# A nanobody against a Desulfobulbaceae ribosome-associated protein

The target, a ribosome-associated protein from Desulfobulbaceae, or possibly one domain of it: MSDQNITISIRDEYIELYKLLKLANVAASGGEAKHMISEGMVRVNGEPETRKRRKTRVGETVQCNGVEIRVIAE

The starting binder, a nanobody (VHH) of 120 residues: EVQVVESGGGLVQPGGSLRLSCAASGFPSDQIIYDFGWYRQAPGNQHERVAIINYGGGTKYPDSVKGRFTISRDNAKNTGYLQMNSLKSEDTAVYYCAAILNPIYRVEYWGQGTQVTVSS

Computed backbone of the complex, before any changes:
Amino acid sequence: MSDQNITISIRDEYIELYKLLKLANVAASGGEAKHMISEGMVRVNGEPETRKRRKTRVGETVQCNGVEIRVIAE
Amino acid sequence: EVQVVESGGGLVQPGGSLRLSCAASGFPSDQIIYDFGWYRQAPGNQHERVAIINYGGGTKYPDSVKGRFTISRDNAKNTGYLQMNSLKSEDTAVYYCAAILNPIYRVEYWGQGTQVTVSS
């Protein structure tokens, strides 16, 4: 079992979802991240999300493959 | 599969010592862990950073633990350590390790926590 909790601090108003997955090492590349999103493997704030470039903002959480990522302010 | 796992917690009498370990595994072989950080949270309180160590060995501590806690790391093993001496009852908490992989976005991987209880 591997529930991994990750926090990622952003300076900008948002980060695109596929980039977030790459930064968290959920995906090895941006292309893999986009594929995982399109396959329905990713939830944002508990809801399925398939928009690869979804703007992900401070206070939001992303779940994929037993990993939870919280986006926080720098 | 990326994991951060703490160990070494337990029950100890006041004045005693414990050594915590933080094993970071499953990262790509060329991934650098920039910082290891140790945090703690007692019931009903917010979490508190108690130590952080950068890749070059530089450390920072809050006044509450300075002189009693020492953070170190073994870069070859991707493992961080927290030596806790002169433990007090107020040090009782769940201790969490964070491994920081990206200084620009401060990507922090958190362990599940290890309980430290200081009691007579």

## The site

The site centres on a target strand running from Q4 to I10, together with the target's helical residues L23 and A24 and its loop residues I15 and N25. Numbering is sequential along each chain and follows no antibody scheme. All structures and outcomes here are computed rather than measured, and come from assessing the interface in predicted complexes.

In the starting design, CDR3 and the adjoining framework run alongside that strand. Binder Y105, E108 and W110 form backbone hydrogen bonds with target S9, T7 and N5, respectively. Binder Y105 also lies across a hydrophobic patch of target I8, I10, I15 and L23, and binder V107 meets I8 and L23 in the same patch. Binder Y109 rests against target Q4 and I6 and hydrogen bonds to target N25 and the A24 backbone.

Every substitution below is in the binder, and each design is built from the best design so far.

## The hydrophobic patch and CDR2

Predicted affinity following F27M in CDR1 and Y105A in CDR3 turns out lower. Binder F27 has no lasting contact with the target, whereas Y105 covers the hydrophobic patch, which alanine's methyl group could hardly span. Lost packing is a plausible cause, but the variant has no reliable modelled pose and the two substitutions are not separated. Neither is kept.

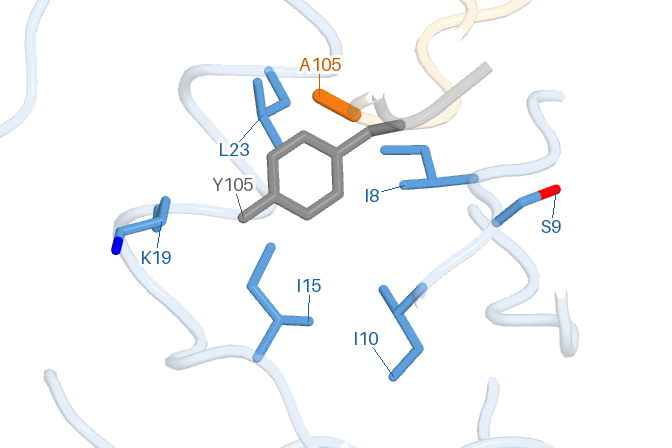
Y105A is laid onto the earlier design's pose, with the old side chain gray, the new one orange and target residues, including I8, I10, I15 and L23, blue. Only one of the repeated predictions is pictured each time, with dashes for its possible hydrogen bonds; the description keeps to bonds found in a majority of the models.

Computed affinity after N54S in CDR2 stands below that of the best design so far. Binder N54 makes no consistent contact with the target, and the serine variant cannot be placed with confidence, so the contacts do not explain the drop. The starting design remains the best so far.

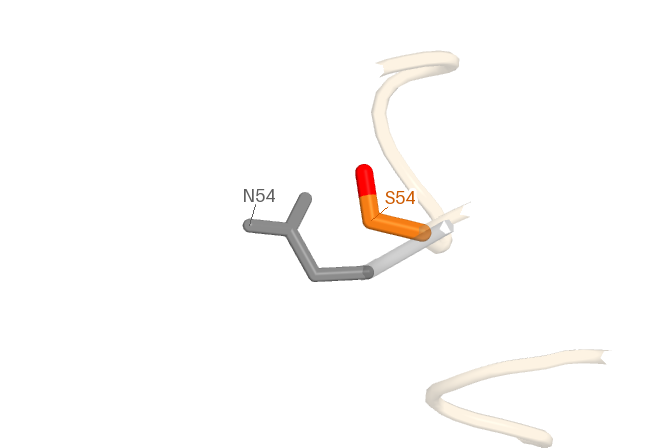
N54S is shown with no target residue near enough to be drawn.

The binder is changed by V107Y in CDR3, and what follows for predicted binding is impairment. Valine sets a compact, branched side chain against target I8 and L23. A phenol ring may be too bulky for that space, although the variant's pose is too uncertain to show a clash. Valine stays.

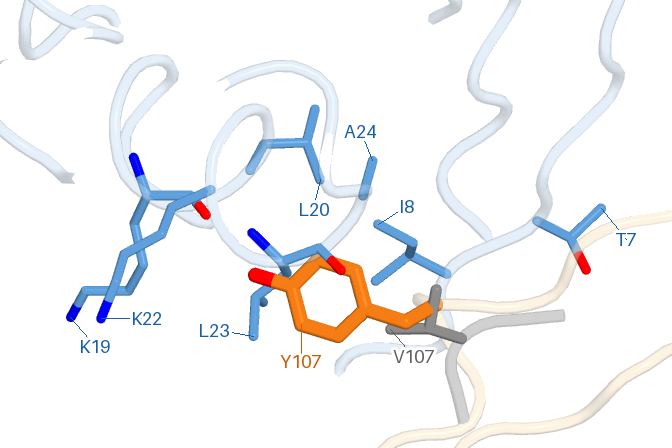
V107Y is overlaid on the earlier design's pose, among target residues including I8, K19, L20 and L23.

In comparison to the best design so far, the binder carrying Y105N shows a loss of predicted affinity. No dependable pose emerges, but this design isolates position 105. Asparagine is short and polar, so it probably cannot replace the ring's broad contact with target I8, I10, I15 and L23. Tyrosine is retained.

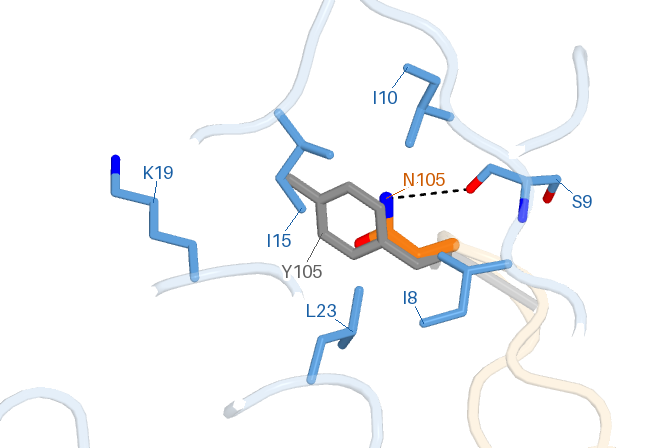
Y105N is shown with target I8, S9, I10, I15, K19 and L23.

## The middle of CDR3 and neighbouring CDR1

The paired CDR3 change of L101V and I104R greatly helps predicted binding. Binder L101 only grazes target N25, and V101 has no regular contact. Binder I104 brushes target S9, while R104 brushes target R11 instead. Elsewhere, binder P28 in CDR1 comes to rest against target N25.

Such light contacts do not account for so large a gain. The loops may settle differently, or arginine may suit a largely exposed position better than isoleucine, but neither substitution can take the credit alone. Both are carried forward.

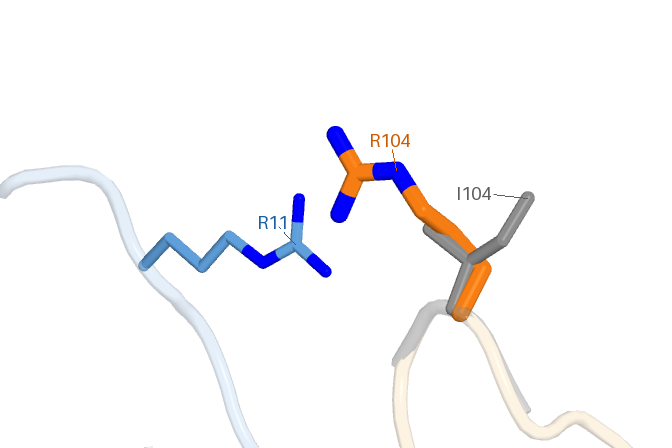
I104R is shown beside target R11.

Modelled affinity following P103L in CDR3 turns out higher. Neither residue holds a steady contact with the target here, but binder Q31 gains a hydrogen bond to target N25. Proline restricts the backbone, so replacing it may let CDR3 and its neighbours adopt a more suitable shape. L103 joins the best design so far.

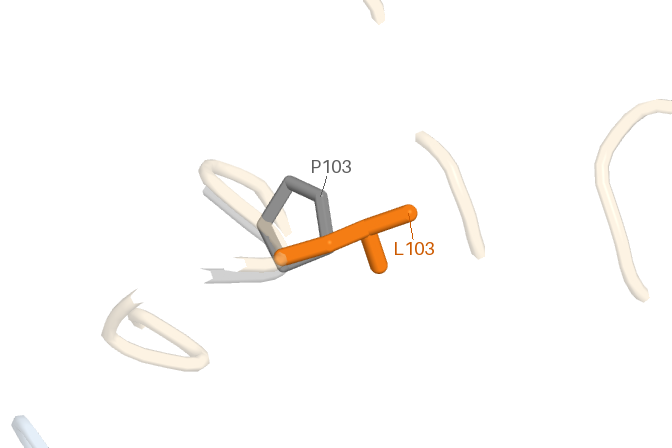
P103L is shown with no target residue within drawing distance.

Predicted affinity after Q31H in CDR1 and R106S in CDR3 stands far below that of the best design so far. Locally, little changes: binder H31 keeps the hydrogen bond to target N25, and S106, like the arginine, only skims target T7, I8 and S9.

The losses appear nearby. Binder Y105 comes away from target I8 and I15, and binder E108 loses its side-chain hydrogen bond to target T7. A new bond from binder Q112 to the target D3 backbone apparently does not compensate. This suggests a shift in CDR3, which either substitution could cause, and both are dropped.

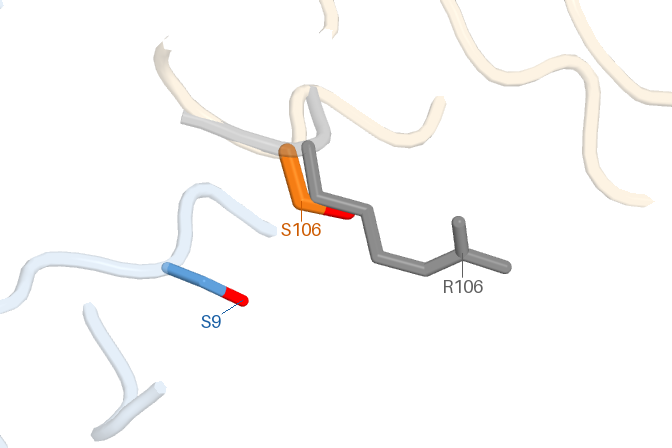
R106S is shown next to target S9.

## The paired strand and its surroundings

The binder is changed by Y105F and V107H, and severe impairment of predicted binding follows. In the best design so far, binder Y105 spans the hydrophobic patch and V107 contacts target I8, while the variant has no trustworthy pose. Phenylalanine keeps the ring but lacks the hydroxyl, and histidine brings a larger, polar group to a nonpolar surface. Either or both could be responsible, and neither is kept.

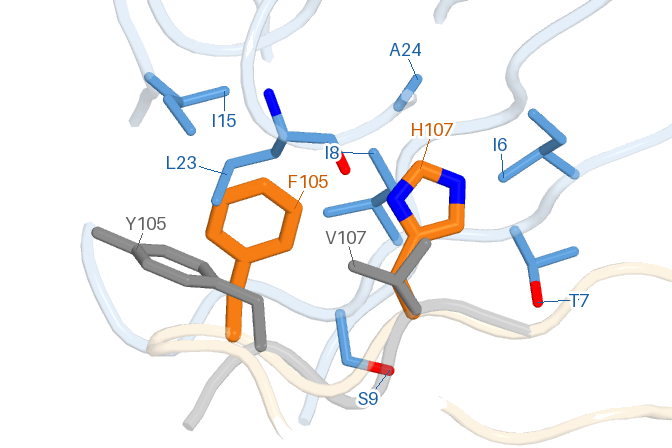
Y105F and V107H are laid onto the earlier design's pose, near target residues including I8, S9, I15 and L23.

Compared with the best design so far, the binder carrying R104N and Y105K shows a large loss of computed affinity. Its pose is unresolved. Replacing binder R104 removes a positive charge close to target R11, which might seem helpful, but lysine at 105 swaps the ring for a charged group at the hydrophobic patch. That cost would agree with Y105N, though R104N may contribute too. Both are set aside.

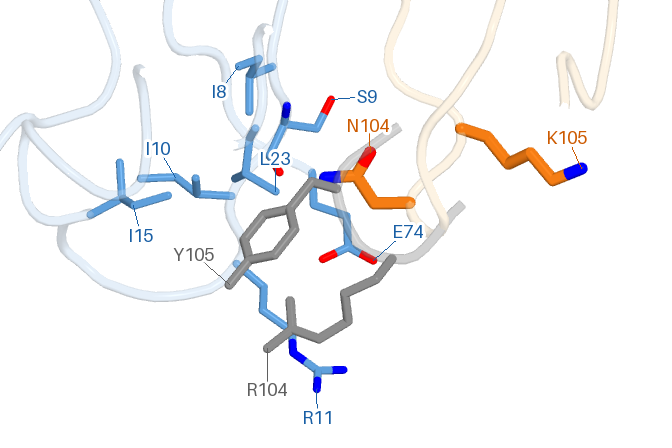
R104N and Y105K are overlaid on the earlier design's pose, with target residues including I8, I10, R11, I15 and L23.

The V107I change is about neutral for predicted binding. Isoleucine keeps valine's contact with target I8 and also reaches target L23, while binder W110 loses a hydrogen bond to target T7. The position seems to accept one more carbon on a branched aliphatic side chain, without profiting from it. Valine stays.

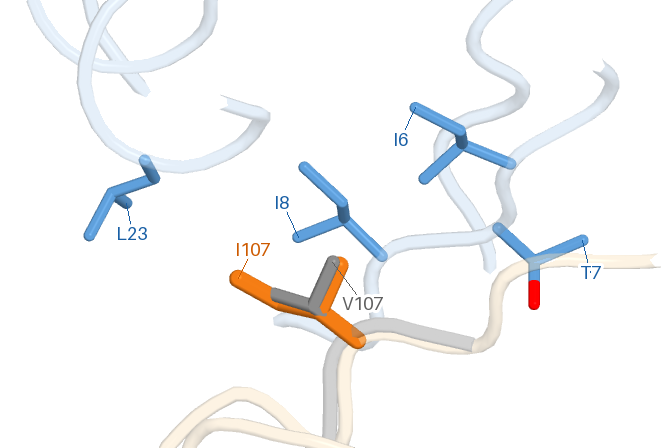
V107I is shown with target I6, T7, I8 and L23.

Predicted affinity following Y34N in CDR1 turns out essentially unchanged. Neither side chain engages the target consistently, which fits the result. Binder V107 picks up contact with target L23 to no evident benefit, and the best design so far is unaltered.

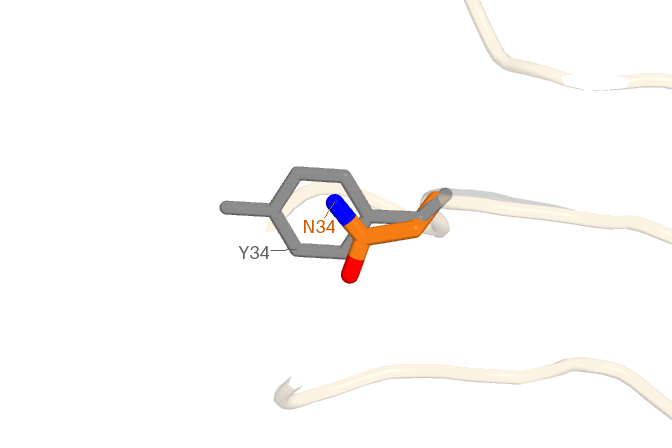
Y34N is shown with no target residue close enough to appear.

Modelled affinity after E108L in CDR3 stands below that of the best design so far. Leucine preserves the backbone pairing with target T7 but cannot make glutamate's side-chain hydrogen bond to it. A backbone hydrogen bond between binder framework residue V4 and target Q4 also disappears. A polar side chain probably suits this spot beside the threonine hydroxyl better, and glutamate is retained.

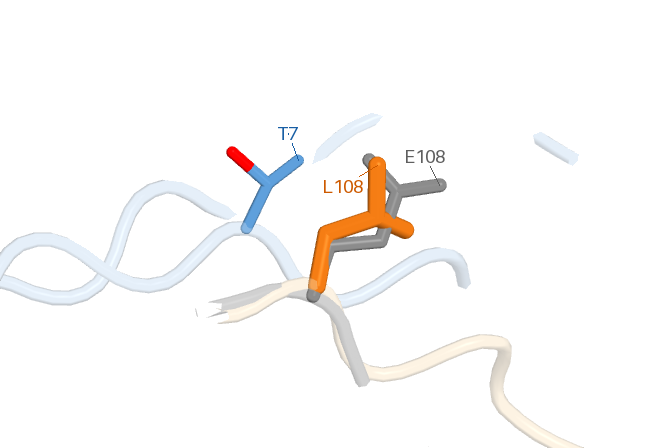
E108L is shown beside target T7.

## The CDR loops and the rim of the site

The binder is changed by D30G in CDR1 and N102Y in CDR3, and what follows for computed binding is strong impairment. Position 30 has no stable target contact in either form, and tyrosine gives up the faint contact that binder N102 makes with target L23.

The backbone bond to target S9 passes from binder Y105 to R106, Y105 leaves target I8, and binder V4 loses its bond to target Q4. New packing of binder V107 against target L23 and binder E108 against target T7 does not appear to offset this. Glycine's flexibility or tyrosine's bulk could drive the rearrangement, and neither is kept.

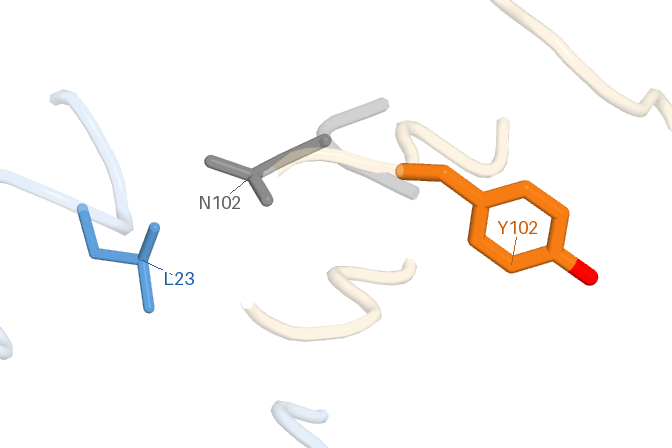
N102Y is shown with target L23.

In comparison to the best design so far, the binder carrying Y34N and N102L shows a gain in predicted affinity. Neither new side chain contacts the target steadily, but the residues following 102 engage more closely. Binder L103 now leans on target L23, and binder R104 forms a backbone hydrogen bond with target R11 and a salt bridge with target D12.

In exchange, binder Y105 loses its backbone bond to target S9, E108 its side-chain bond to target T7, and Y109 its packing against target Q4. Since Y34N alone is neutral on the same background, N102L is the likelier cause, perhaps by reshaping the loop, though the two may cooperate. Both are carried forward.

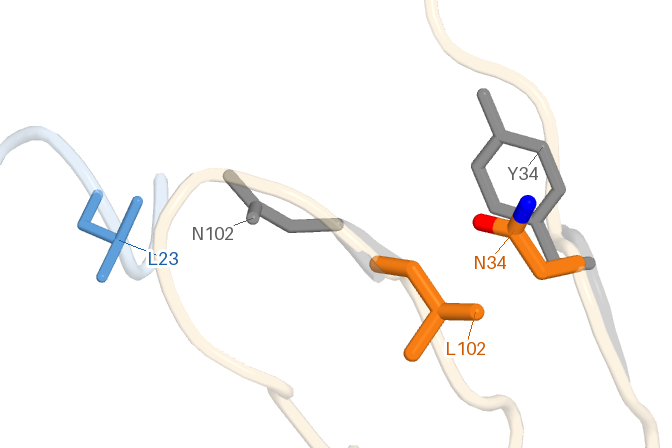
N102L and Y34N are shown with target L23.

The N54S change, made on this background, is roughly neutral for modelled binding. Position 54 has no persistent target contact with either residue, and binder E108 regains its side-chain bond to target T7. The same substitution fares worse in the starting design, so its effect seems to depend on the rest of the binder. It is not adopted.

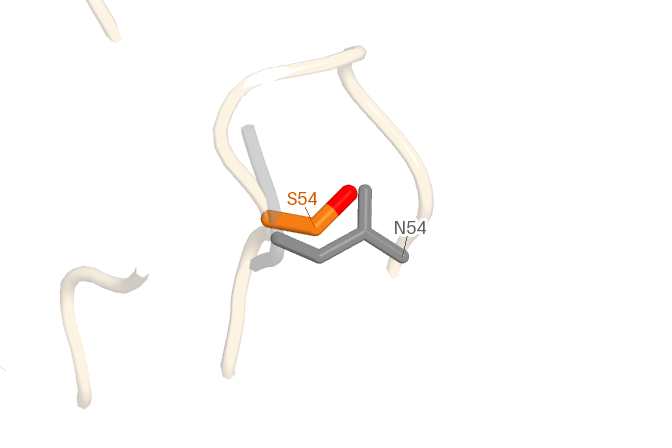
N54S is shown, again with no target residue near enough to be drawn.

Predicted affinity following E108H and Y109T in CDR3 turns out much lower. Beforehand, binder E108 pairs with the target T7 backbone, and binder Y109 lies against target I6 and A24 while hydrogen bonding to target N25 and the A24 backbone. Threonine is probably too short to bridge these residues. The variant cannot be positioned reliably, however, and histidine's share of the loss is unknown. Neither substitution is kept.

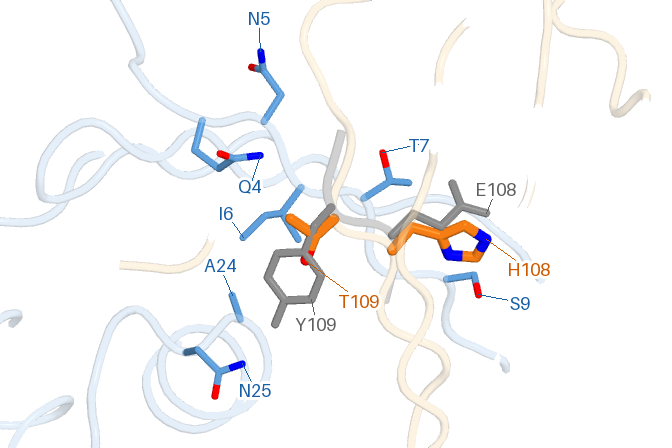
E108H and Y109T are laid onto the earlier design's pose, with target residues including I6, T7, A24 and N25.

## The whole interface

The best design overall carries Y34N, L101V, N102L, P103L and I104R. Its predicted binding ranks far above that of the start, and its interface is modelled with confidence.

Its sequence: EVQVVESGGGLVQPGGSLRLSCAASGFPSDQIINDFGWYRQAPGNQHERVAIINYGGGTKYPDSVKGRFTISRDNAKNTGYLQMNSLKSEDTAVYYCAAIVLLRYRVEYWGQGTQVTVSS

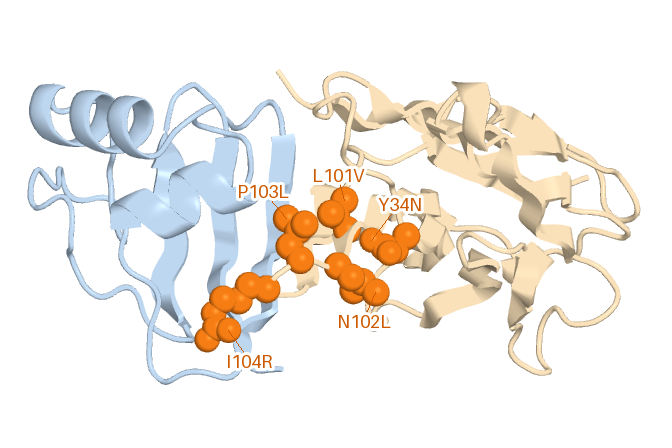
The whole complex is shown with the target pale blue, the binder pale orange and the side chains that differ from the start as orange spheres.

## What this target wants

The predictions favor a binder that pairs with the target strand, here through backbone bonds from binder R106, E108 and W110 to target S9, T7 and N5. They favor tyrosine at binder position 105, which covers target I8, I10, I15 and L23 and, in the best design, hydrogen bonds to target D12. Beside it, position 107 suits valine or isoleucine. Glutamate is preferred to leucine at 108, although its side-chain bond is dispensable in the best design. Binder Y109 and W110 are worth keeping for their ring packing and hydrogen bonds, though neither is varied alone.

Around this core, the best-ranked combination has binder V101 and L102 in the loop, L103 against target L23, R104 paired with target D12, and P28 and Q31 at target N25. The predictions argue against small or polar replacements at 105, a bulky ring at 107, and loop changes that draw Y105 off the hydrophobic patch, even when the substituted residues themselves scarcely meet the target.